Substitutions in a minibinder directed at an actinomycete glyoxalase

The surface that the binder covered on this glyoxalase from Actinomycetes consisted mainly of beta strands and adjoining loops. It offered backbone groups for strand pairing, a tyrosine, and several aliphatic and charged side chains. The binder was a minibinder of 93 residues. All structures were computed, and each change in binding reflects how a predictive model rated the variant's interface, not a measurement.

Target sequence: MIFARDPETSCRWYTEHVLRLESTALQVDSGFWFVEVDGVEIGFHPADDERNPFGASVVAYFATGNLSTHREELLAAGARHHRGPLVIDGGRSICQLVDPFGGIFGLDGPP

Starting binder sequence: GRFRFDDPDALHRAVAVAQDDGRPVAALVAREDGTVSVLRNGREVERRAPDSFQRFLREPGVSVSAVVDDGRALVLARRGNLALSATFDLRAQ

Predicted starting complex, target first:
């Protein structure tokens, strides 16, 4: 679940840049914006400021086949650096970025 | 290393011993009920259960690891192509 002040705009940005799907993958049902990837639903919920990105304790990560390249492309698409890259087990790394709407998310995969 | 923490109402998954300059200073225990305990000197000093992280930790097939960055521990839970982390400040108190 991703929290955003404008769930539609956030859903479009993630679909295009993080998930790299066509705009036809966006879905809305009764005002709820979402996209489905491999049987997993990613929903976008309106947020208030109690989920402050700079103090947020929970971060969601998206799998990527090339973390370094994908991170650079996200920075060019309006994301900002937050944390990492950090090496974890199995030849994988993670990083955290701030989306253009102030939300923190991560990438998880080979560097 | 694994810390023992007796809780008759829960099962747990051990995650990591946090280190400061190579010296262990705290342990993090991810529990089967989806909470994470911070242990210092063998005693629980904090237990947190952010709703989304708790629910994710309780799902079958979740693997758990930890990484320390700048005095903070990130407890990472992964299931397939999805992962969540929760951050714990180990420099506090």
């Amino acid at each position: 679940m991703i929290f955003a002040r404008d769930p539609e705009t956030s859903c479009r940005w993630y679909t295009e840049h993080v998930l790299r799907l066509e705009s036809t993958a966006l879905q809305v049902d009764s005002g709820f914006w979402f996209v489905e990837v491999d049987g997993v639903e990613i929903g976008f919920h309106p947020a208030d400021d109690e989920r402050n990105p700079f103090g947020a304790s929970v971060v969601a990560y998206f799998a990527t086949g090339n973390l370094s390249t994908h991170r650079e492309e996200l920075l060019a698409a309006g994301a900002r650096h937050h944390r990492g890259p950090l090496v974890i087990d199995g030849g994988r790394s993670i990083c955290q970025l701030v989306d253009p709407f102030g939300g923190i998310f991560g990438l998880d995969g080979p560097p | 290393g694994r810390f023992r923490f007796d809780d008759p109402d829960a099962l747990h998954r051990a995650v990591a011993v946090a280190q400061d300059d190579g010296r262990p200073v705290a342990a993090l225990v991810a529990r089967e009920d989806g909470t994470v305990s911070v242990l210092r000197n063998g005693r629980e000093v904090e237990r947190r259960a952010p709703d989304s992280f708790q629910r994710f930790l309780r799902e079958p097939g979740v693997s758990v690891s930890a990484v320390v960055d700048d005095g903070r521990a990130l407890v990472l839970a992964r299931r397939g192509n999805l992962a969540l982390s929760a951050t714990f400040d180990l420099r506090a108190q």

In the starting model, the binder's seventh strand paired with the target backbone from Ser57 to Tyr61, while its fifth and sixth strands added side-chain contacts. Each mutant was compared with the baseline, the best design up to that point.

Glutamine in place of Asn81 with glycine in place of Leu84 ranked far lower than the starting design. Binder Asn81, in a loop, had rested on target Ala63, and Leu84, in the seventh strand, on target Ala60. The mutant could not be placed reliably. Glycine may have removed packing and loosened the strand, but its effect was not isolated.

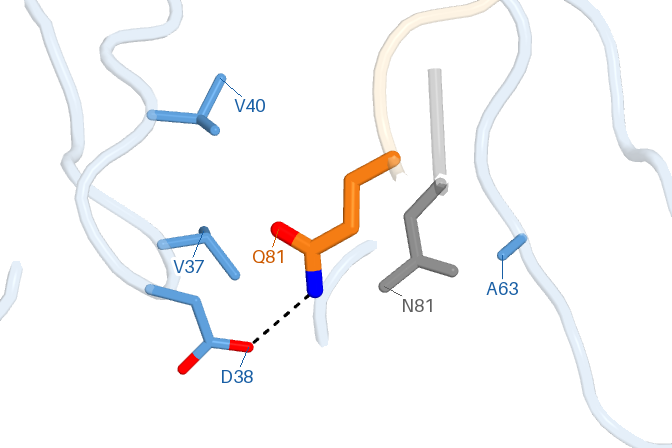
Glutamine in place of binder Asn81 near target Asp38 and Ala63, with the old side chain gray, the new one orange and target residues blue. Throughout, dashed lines are the polar contacts of just the one model drawn; only those that persist from model to model count as bonds in the text.

Isoleucine in place of Phe53 with histidine in place of Thr87 was predicted to bind much worse. Binder Phe53, in the helix, had only grazed target Val58, and Thr87 had shared a backbone hydrogen bond with target Ser57. No dependable binding geometry emerged to show which substitution mattered.

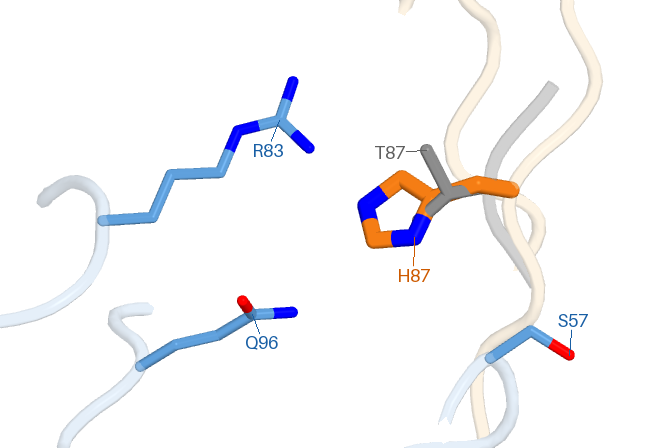
Histidine in place of binder Thr87, with target Ser57, Arg83 and Gln96.

Serine in place of both Ala83 and Ala86 was predicted to destabilize the complex. Binder Ser83 kept the backbone pairing and packing with target Tyr61 and added a hydrogen bond to target Asp108, while position 86 remained marginal. The new bond may not have repaid the cost of taking a hydroxyl out of water.

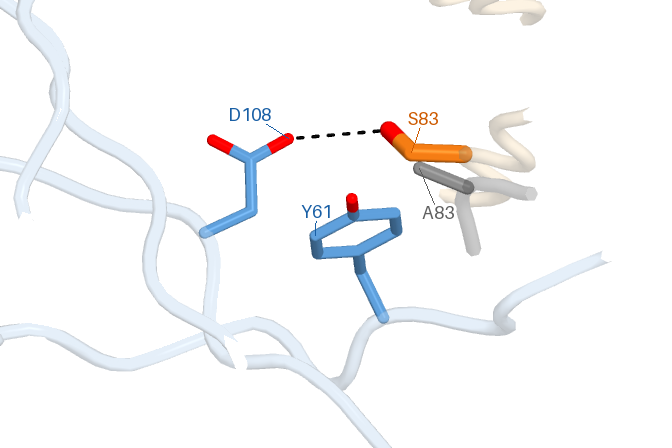
Serine in place of binder Ala83, with target Tyr61 and Asp108.

A mutant with tryptophan in place of Phe53, tyrosine in place of Asp69, histidine in place of Arg78 and asparagine in place of Leu82 ranked far lower. Its position on the target was uncertain. Binder Asp69 and Arg78 had formed salt bridges with target Arg83 and Asp108, respectively, so losing these charges was one plausible cause.

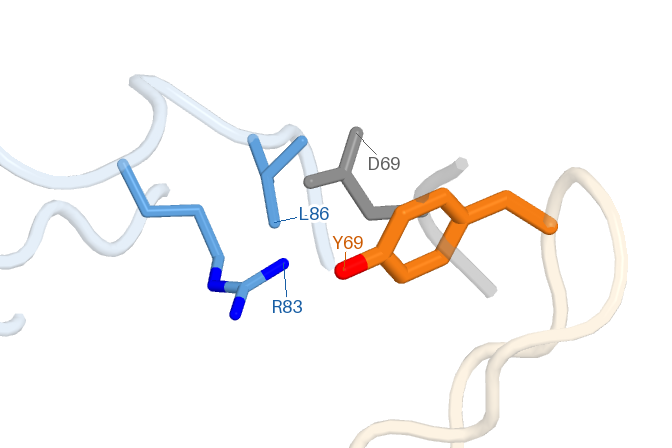
Tyrosine in place of binder Asp69, overlaid on the earlier design's pose, with target Arg83 and Leu86.

Much weaker binding was predicted for tyrosine in place of Arg48, glutamine in place of Phe53, phenylalanine in place of Leu76 and valine in place of Ala83. Binder Leu76 and Ala83 had both lain against target Tyr61 from adjacent strands. Larger side chains may have crowded the ring, although the model was too uncertain to show this.

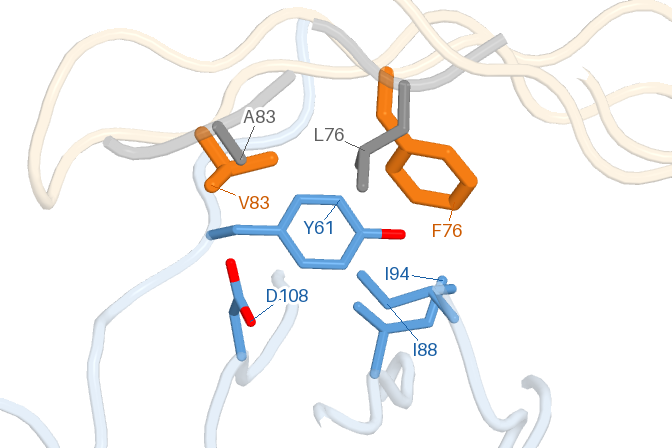
Valine in place of binder Ala83 and phenylalanine in place of Leu76, with target Tyr61, Ile88 and Ile94.

Serine in place of Leu76, alone, was predicted to destabilize the complex severely. Without this sixth-strand leucine against target Tyr61, the binder found no convincing placement. Serine was probably too small and polar to cover the aromatic ring.

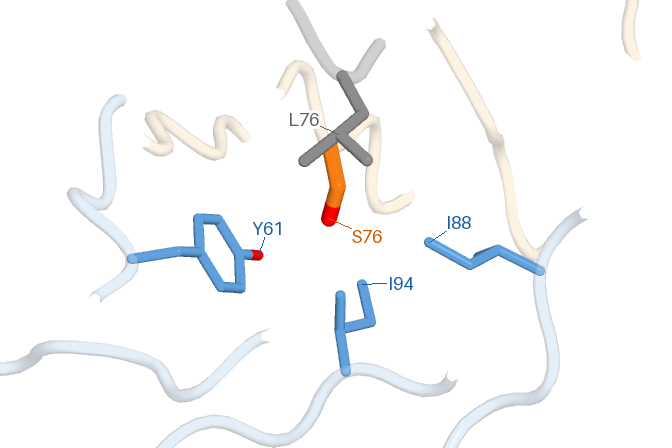
Serine in place of binder Leu76, overlaid on the earlier design's pose, with target Tyr61, Ile88 and Ile94.

Glutamate in place of Ser52 left the ranking essentially unchanged and was not kept. The binder's helical serine had brushed target Val58, and the glutamate only brushed target Met1 and Val58, consistent with a peripheral position.

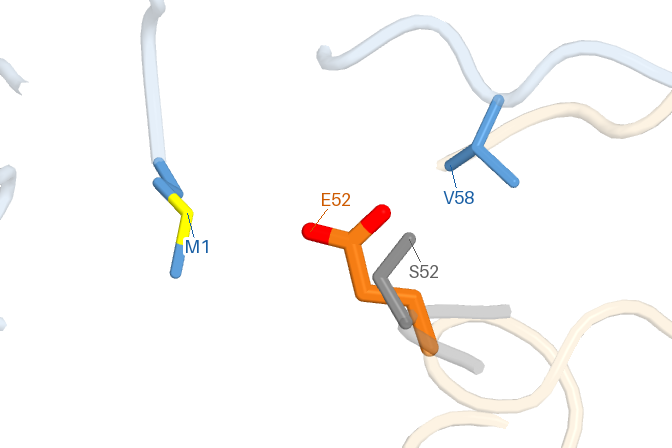
Glutamate in place of binder Ser52, with target Met1 and Val58.

With aspartate in place of Leu76, the binder was predicted to bind much more weakly. Its placement became unreliable, as with serine. Aspartate is branched like leucine, but its charge presumably suited the nonpolar contact with target Tyr61 poorly.

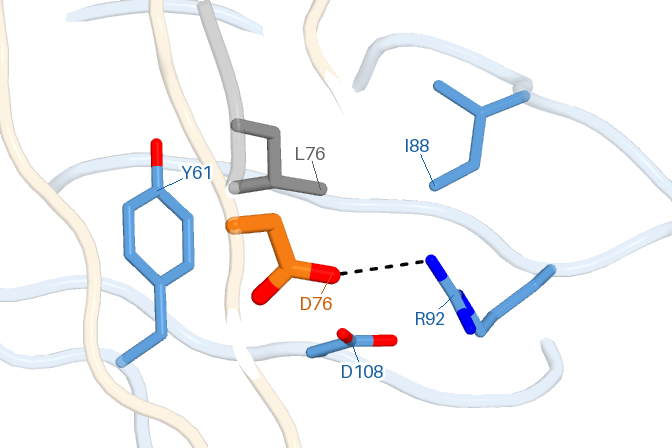
Aspartate in place of binder Leu76, with target Tyr61, Ile88, Arg92 and Asp108.

Phenylalanine in place of Asp69 with arginine in place of Leu74 ranked far lower. Both original binder residues had engaged target Arg83, through a salt bridge and packing, respectively. Removing a negative charge and adding a positive one could have repelled that arginine, but no trustworthy arrangement was obtained.

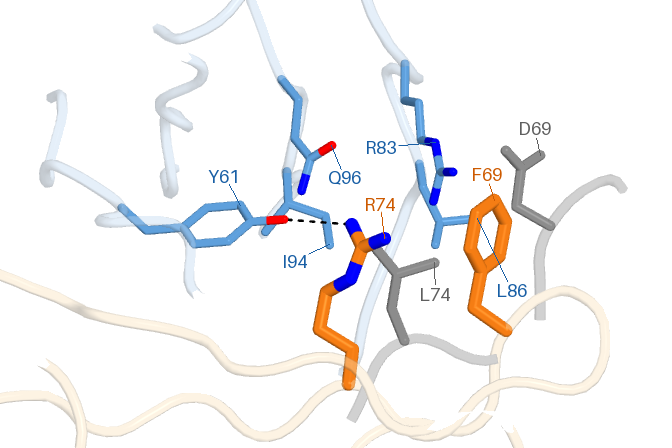
Arginine in place of binder Leu74 and phenylalanine in place of Asp69, with target Arg83, Leu86 and Ile94.

Asparagine in place of Leu74 was predicted to bind far worse. The binder's leucine had lain against target Arg83, and without it the docking became uncertain. This suggested a need for nonpolar packing even beside arginine, whose side chain includes a hydrocarbon stem.

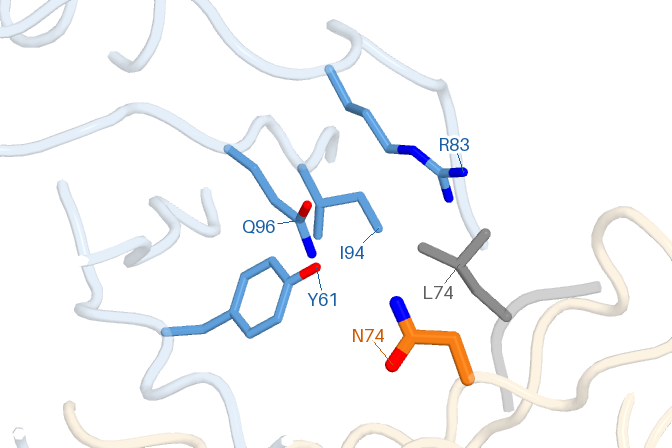
Asparagine in place of binder Leu74, with target Tyr61, Arg83, Ile94 and Gln96.

Serine in place of Ala30 ranked higher and became the baseline. Neither residue at this position in the binder's second strand made lasting contact with the target, so the contacts did not explain the gain.

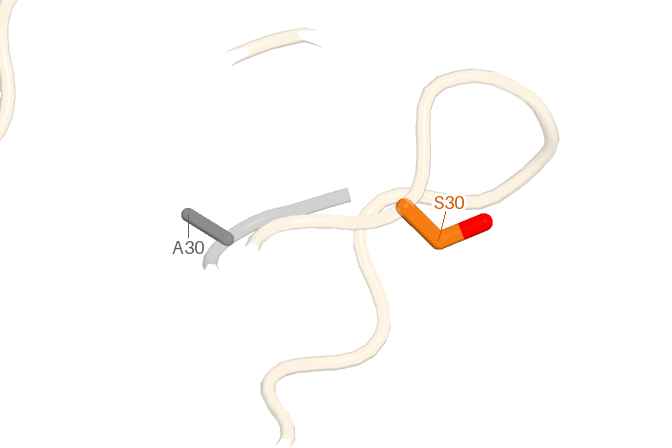
Serine in place of binder Ala30, with the old binder overlaid on the new pose and no target residue near enough to draw.

Arginine in place of Asp6, proline in place of Arg48, arginine in place of Glu59 and glutamate in place of Arg72 were together predicted to stabilize the complex, and all were carried forward. Binder Arg72 had sat close to the similarly charged target Arg83, whereas Glu72 formed a salt bridge with it. The other new residues made no persistent target contact, although binder Asn81 gained hydrogen bonds to target Asp38 and the Ala63 backbone. Turning repulsion into attraction was a likely contributor, but was not tested alone.

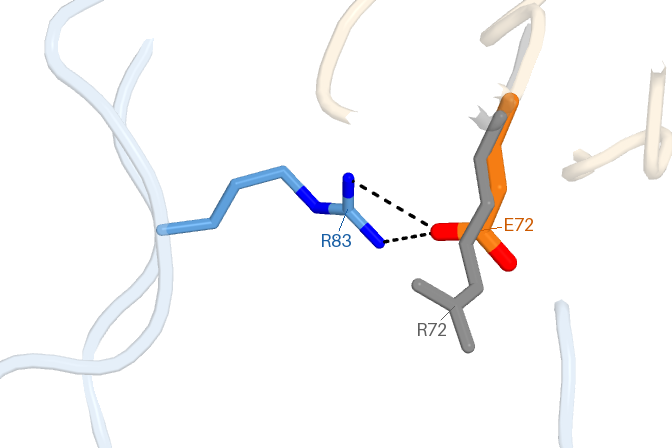
Glutamate in place of binder Arg72, with target Arg83.

Glycine in place of Asp69 with proline in place of Leu76 ranked far below this baseline. Binder Asp69 had contacted target Arg83 and Leu86, and Leu76 had contacted target Tyr61 and Ile94. The mutant had no well-defined binding mode. Besides altering those side chains, the substitutions may have disturbed the sheet, since glycine is flexible and proline lacks a backbone amide hydrogen.

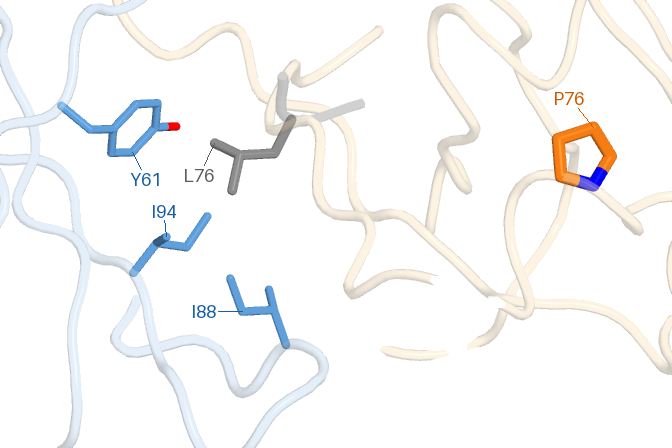
Proline in place of binder Leu76, overlaid on the earlier design's pose, with target Tyr61, Ile88 and Ile94.

Combining serine in place of Pro50, tyrosine in place of both Ala83 and Leu84, and methionine in place of Ser85 was predicted to destabilize the complex greatly. Binder Pro50 had touched target Val58, while binder residues 83 to 85 had run along target Val58 to Tyr61, with Ser85 hydrogen bonding to the tyrosine. Three bulky replacements may have obstructed strand pairing, though the binder could not be positioned with confidence.

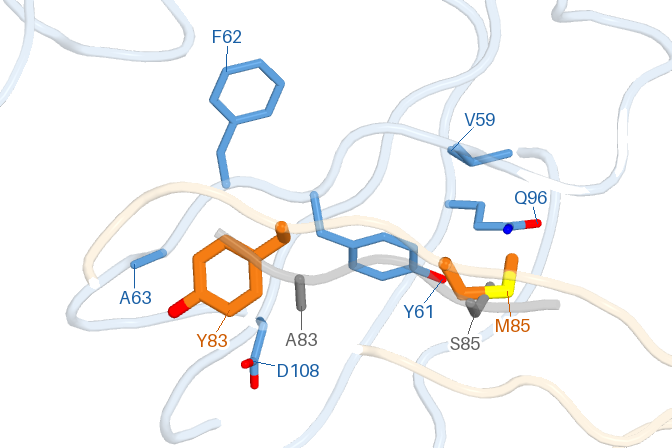
Methionine in place of binder Ser85 and tyrosine in place of Ala83, with target Val59, Tyr61 and Asp108.

A mutant with arginine in place of Gly80 and valine in place of Ala86 was predicted to bind more tightly and became the baseline. Binder Arg80 reached from its loop to lie against target Asp38, where glycine had made no regular contact. Binder Val86 only skimmed target Ser57 and Val58. Elsewhere, binder Phe56 and Arg59 settled against target Val40, and Arg59 bonded to the target's Asp38 backbone, while hydrogen bonds from binder Asn81 to target Asp38 and binder Thr87 to target Ser57 were lost. Broader coverage of the target or valine's preference for strands could have helped.

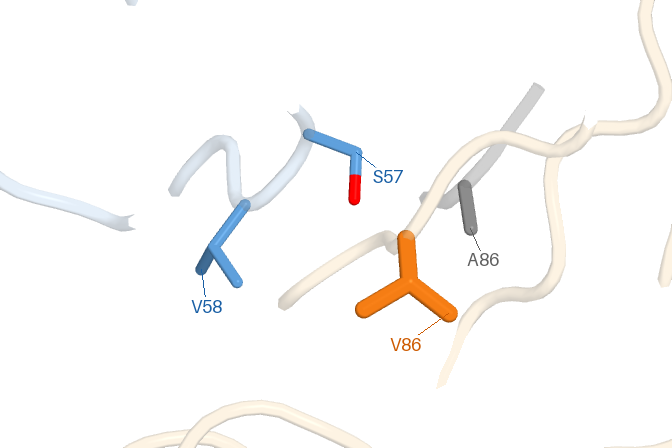
Valine in place of binder Ala86, with target Ser57 and Val58.

Alanine in place of Asp33 with isoleucine in place of Val38 was predicted to bind better, and both entered the baseline. These binder positions, in a loop and the third strand, had no sustained target contact before or after, leaving the improvement unexplained.

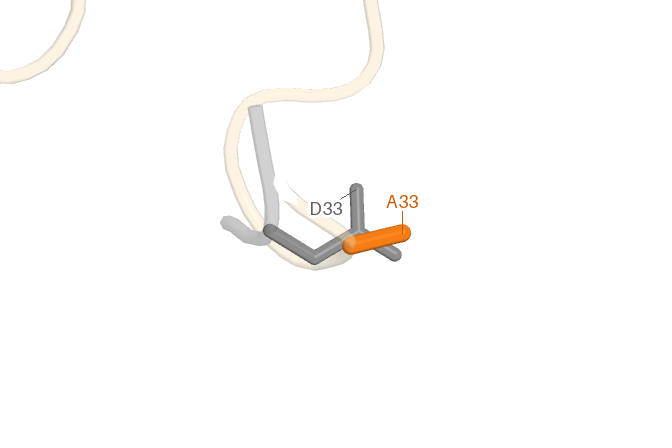
Alanine in place of binder Asp33, with no target residue near enough to draw.

Arginine in place of Leu76 with valine in place of Ala83 ranked far lower. Binder Arg76 exchanged packing on target Tyr61 and Ile94 for a salt bridge with target Asp108, while Val83 kept the alanine's contacts. Binder Arg79 and Asn81 gained contacts with target Asp38 as Arg59 lost its bond there. Packing of binder Val67 on target Leu86 and binder Asp69 on target Arg83 also disappeared. The new polar contacts apparently could not replace the lost packing, in keeping with the other Leu76 mutants.

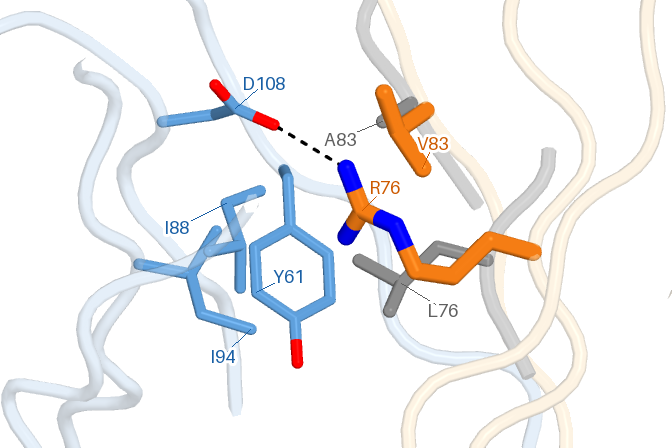
Valine in place of binder Ala83 and arginine in place of Leu76, with target Tyr61, Ile94 and Asp108.

Weaker binding was predicted for leucine in place of Pro50 with histidine in place of Phe56. The binder's loop proline had covered target Phe54 and Val58, but leucine retained only Val58. In the binder's helix, His56 lost the phenylalanine's contact with target Val40. Either nonpolar loss could have been responsible.

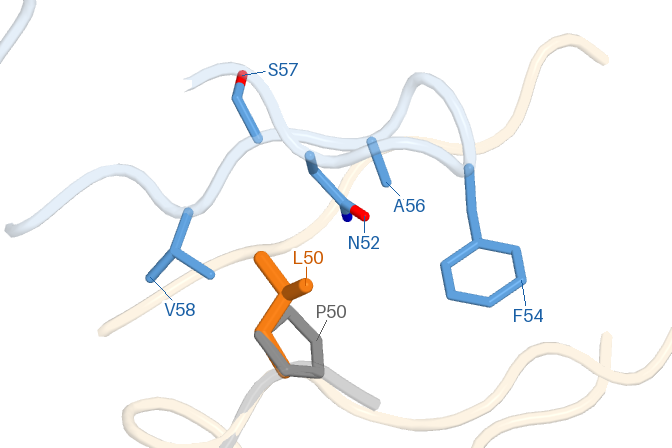
Leucine in place of binder Pro50, with target Phe54, Ser57 and Val58.

Serine in place of Pro50, by itself, ranked lower. It lost the contact with target Phe54 and scarcely reached target Val58. The proline ring probably supplied nonpolar surface and may also have held the binder's loop in shape.

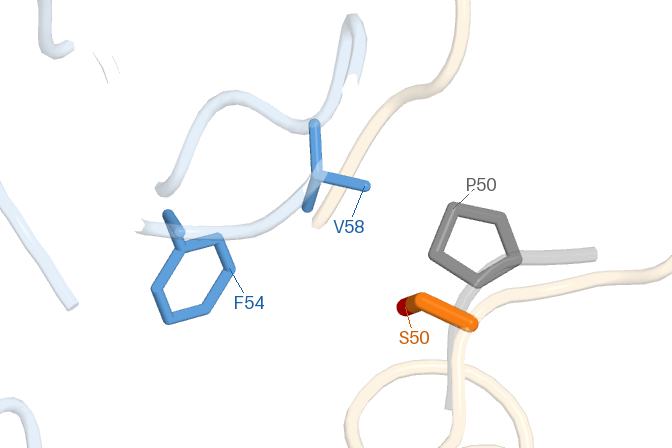
Serine in place of binder Pro50, with target Phe54 and Val58.

The best design overall carried Arg6, Ser30, Ala33, Ile38, Pro48, Arg59, Glu72, Arg80 and Val86. It ranked far higher than the starting binder, and its interface was predicted with confidence.

Final binder sequence: GRFRFRDPDALHRAVAVAQDDGRPVAALVSREAGTVSILRNGREVERPAPDSFQRFLRRPGVSVSAVVDDGEALVLARRRNLALSVTFDLRAQ

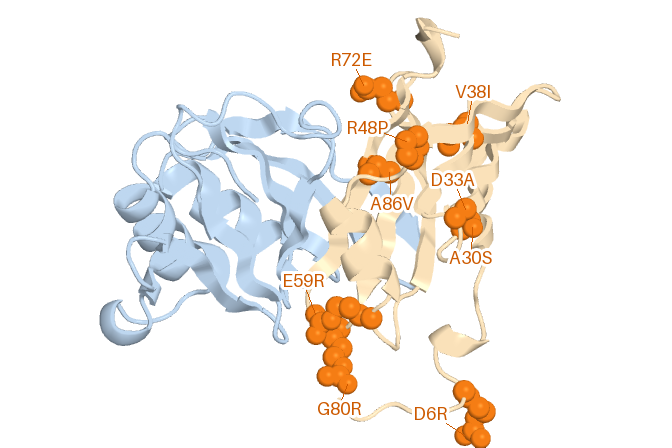
The whole final complex, with the target pale blue, the binder pale orange and side chains that differ from the start as orange spheres.

Against this target, the predictions favored a binder strand paired with the backbone of target Val59 and Tyr61, supported by nonpolar packing. Single substitutions gave the clearest support for binder Leu76 against target Tyr61 and Ile94, binder Leu74 against target Arg83 and, less strongly, binder Pro50 against target Phe54 and Val58. Combined substitutions suggested keeping the binder's small Ala83 and Ser85 beside target Tyr61, its Leu84 on target Val58 and Ala60, and its Phe56 on target Val40. They also favored acidic binder residues at 69 and 72 facing target Arg83, and arginines at 59 and 80 near target Asp38. The predictions disfavored polar or charged replacements for binder Leu74 and Leu76, even where a salt bridge formed, and, more tentatively, positive charge beside target Arg83, added bulk around target Tyr61, and glycine or proline at the contacting positions of the binder's fifth to seventh strands.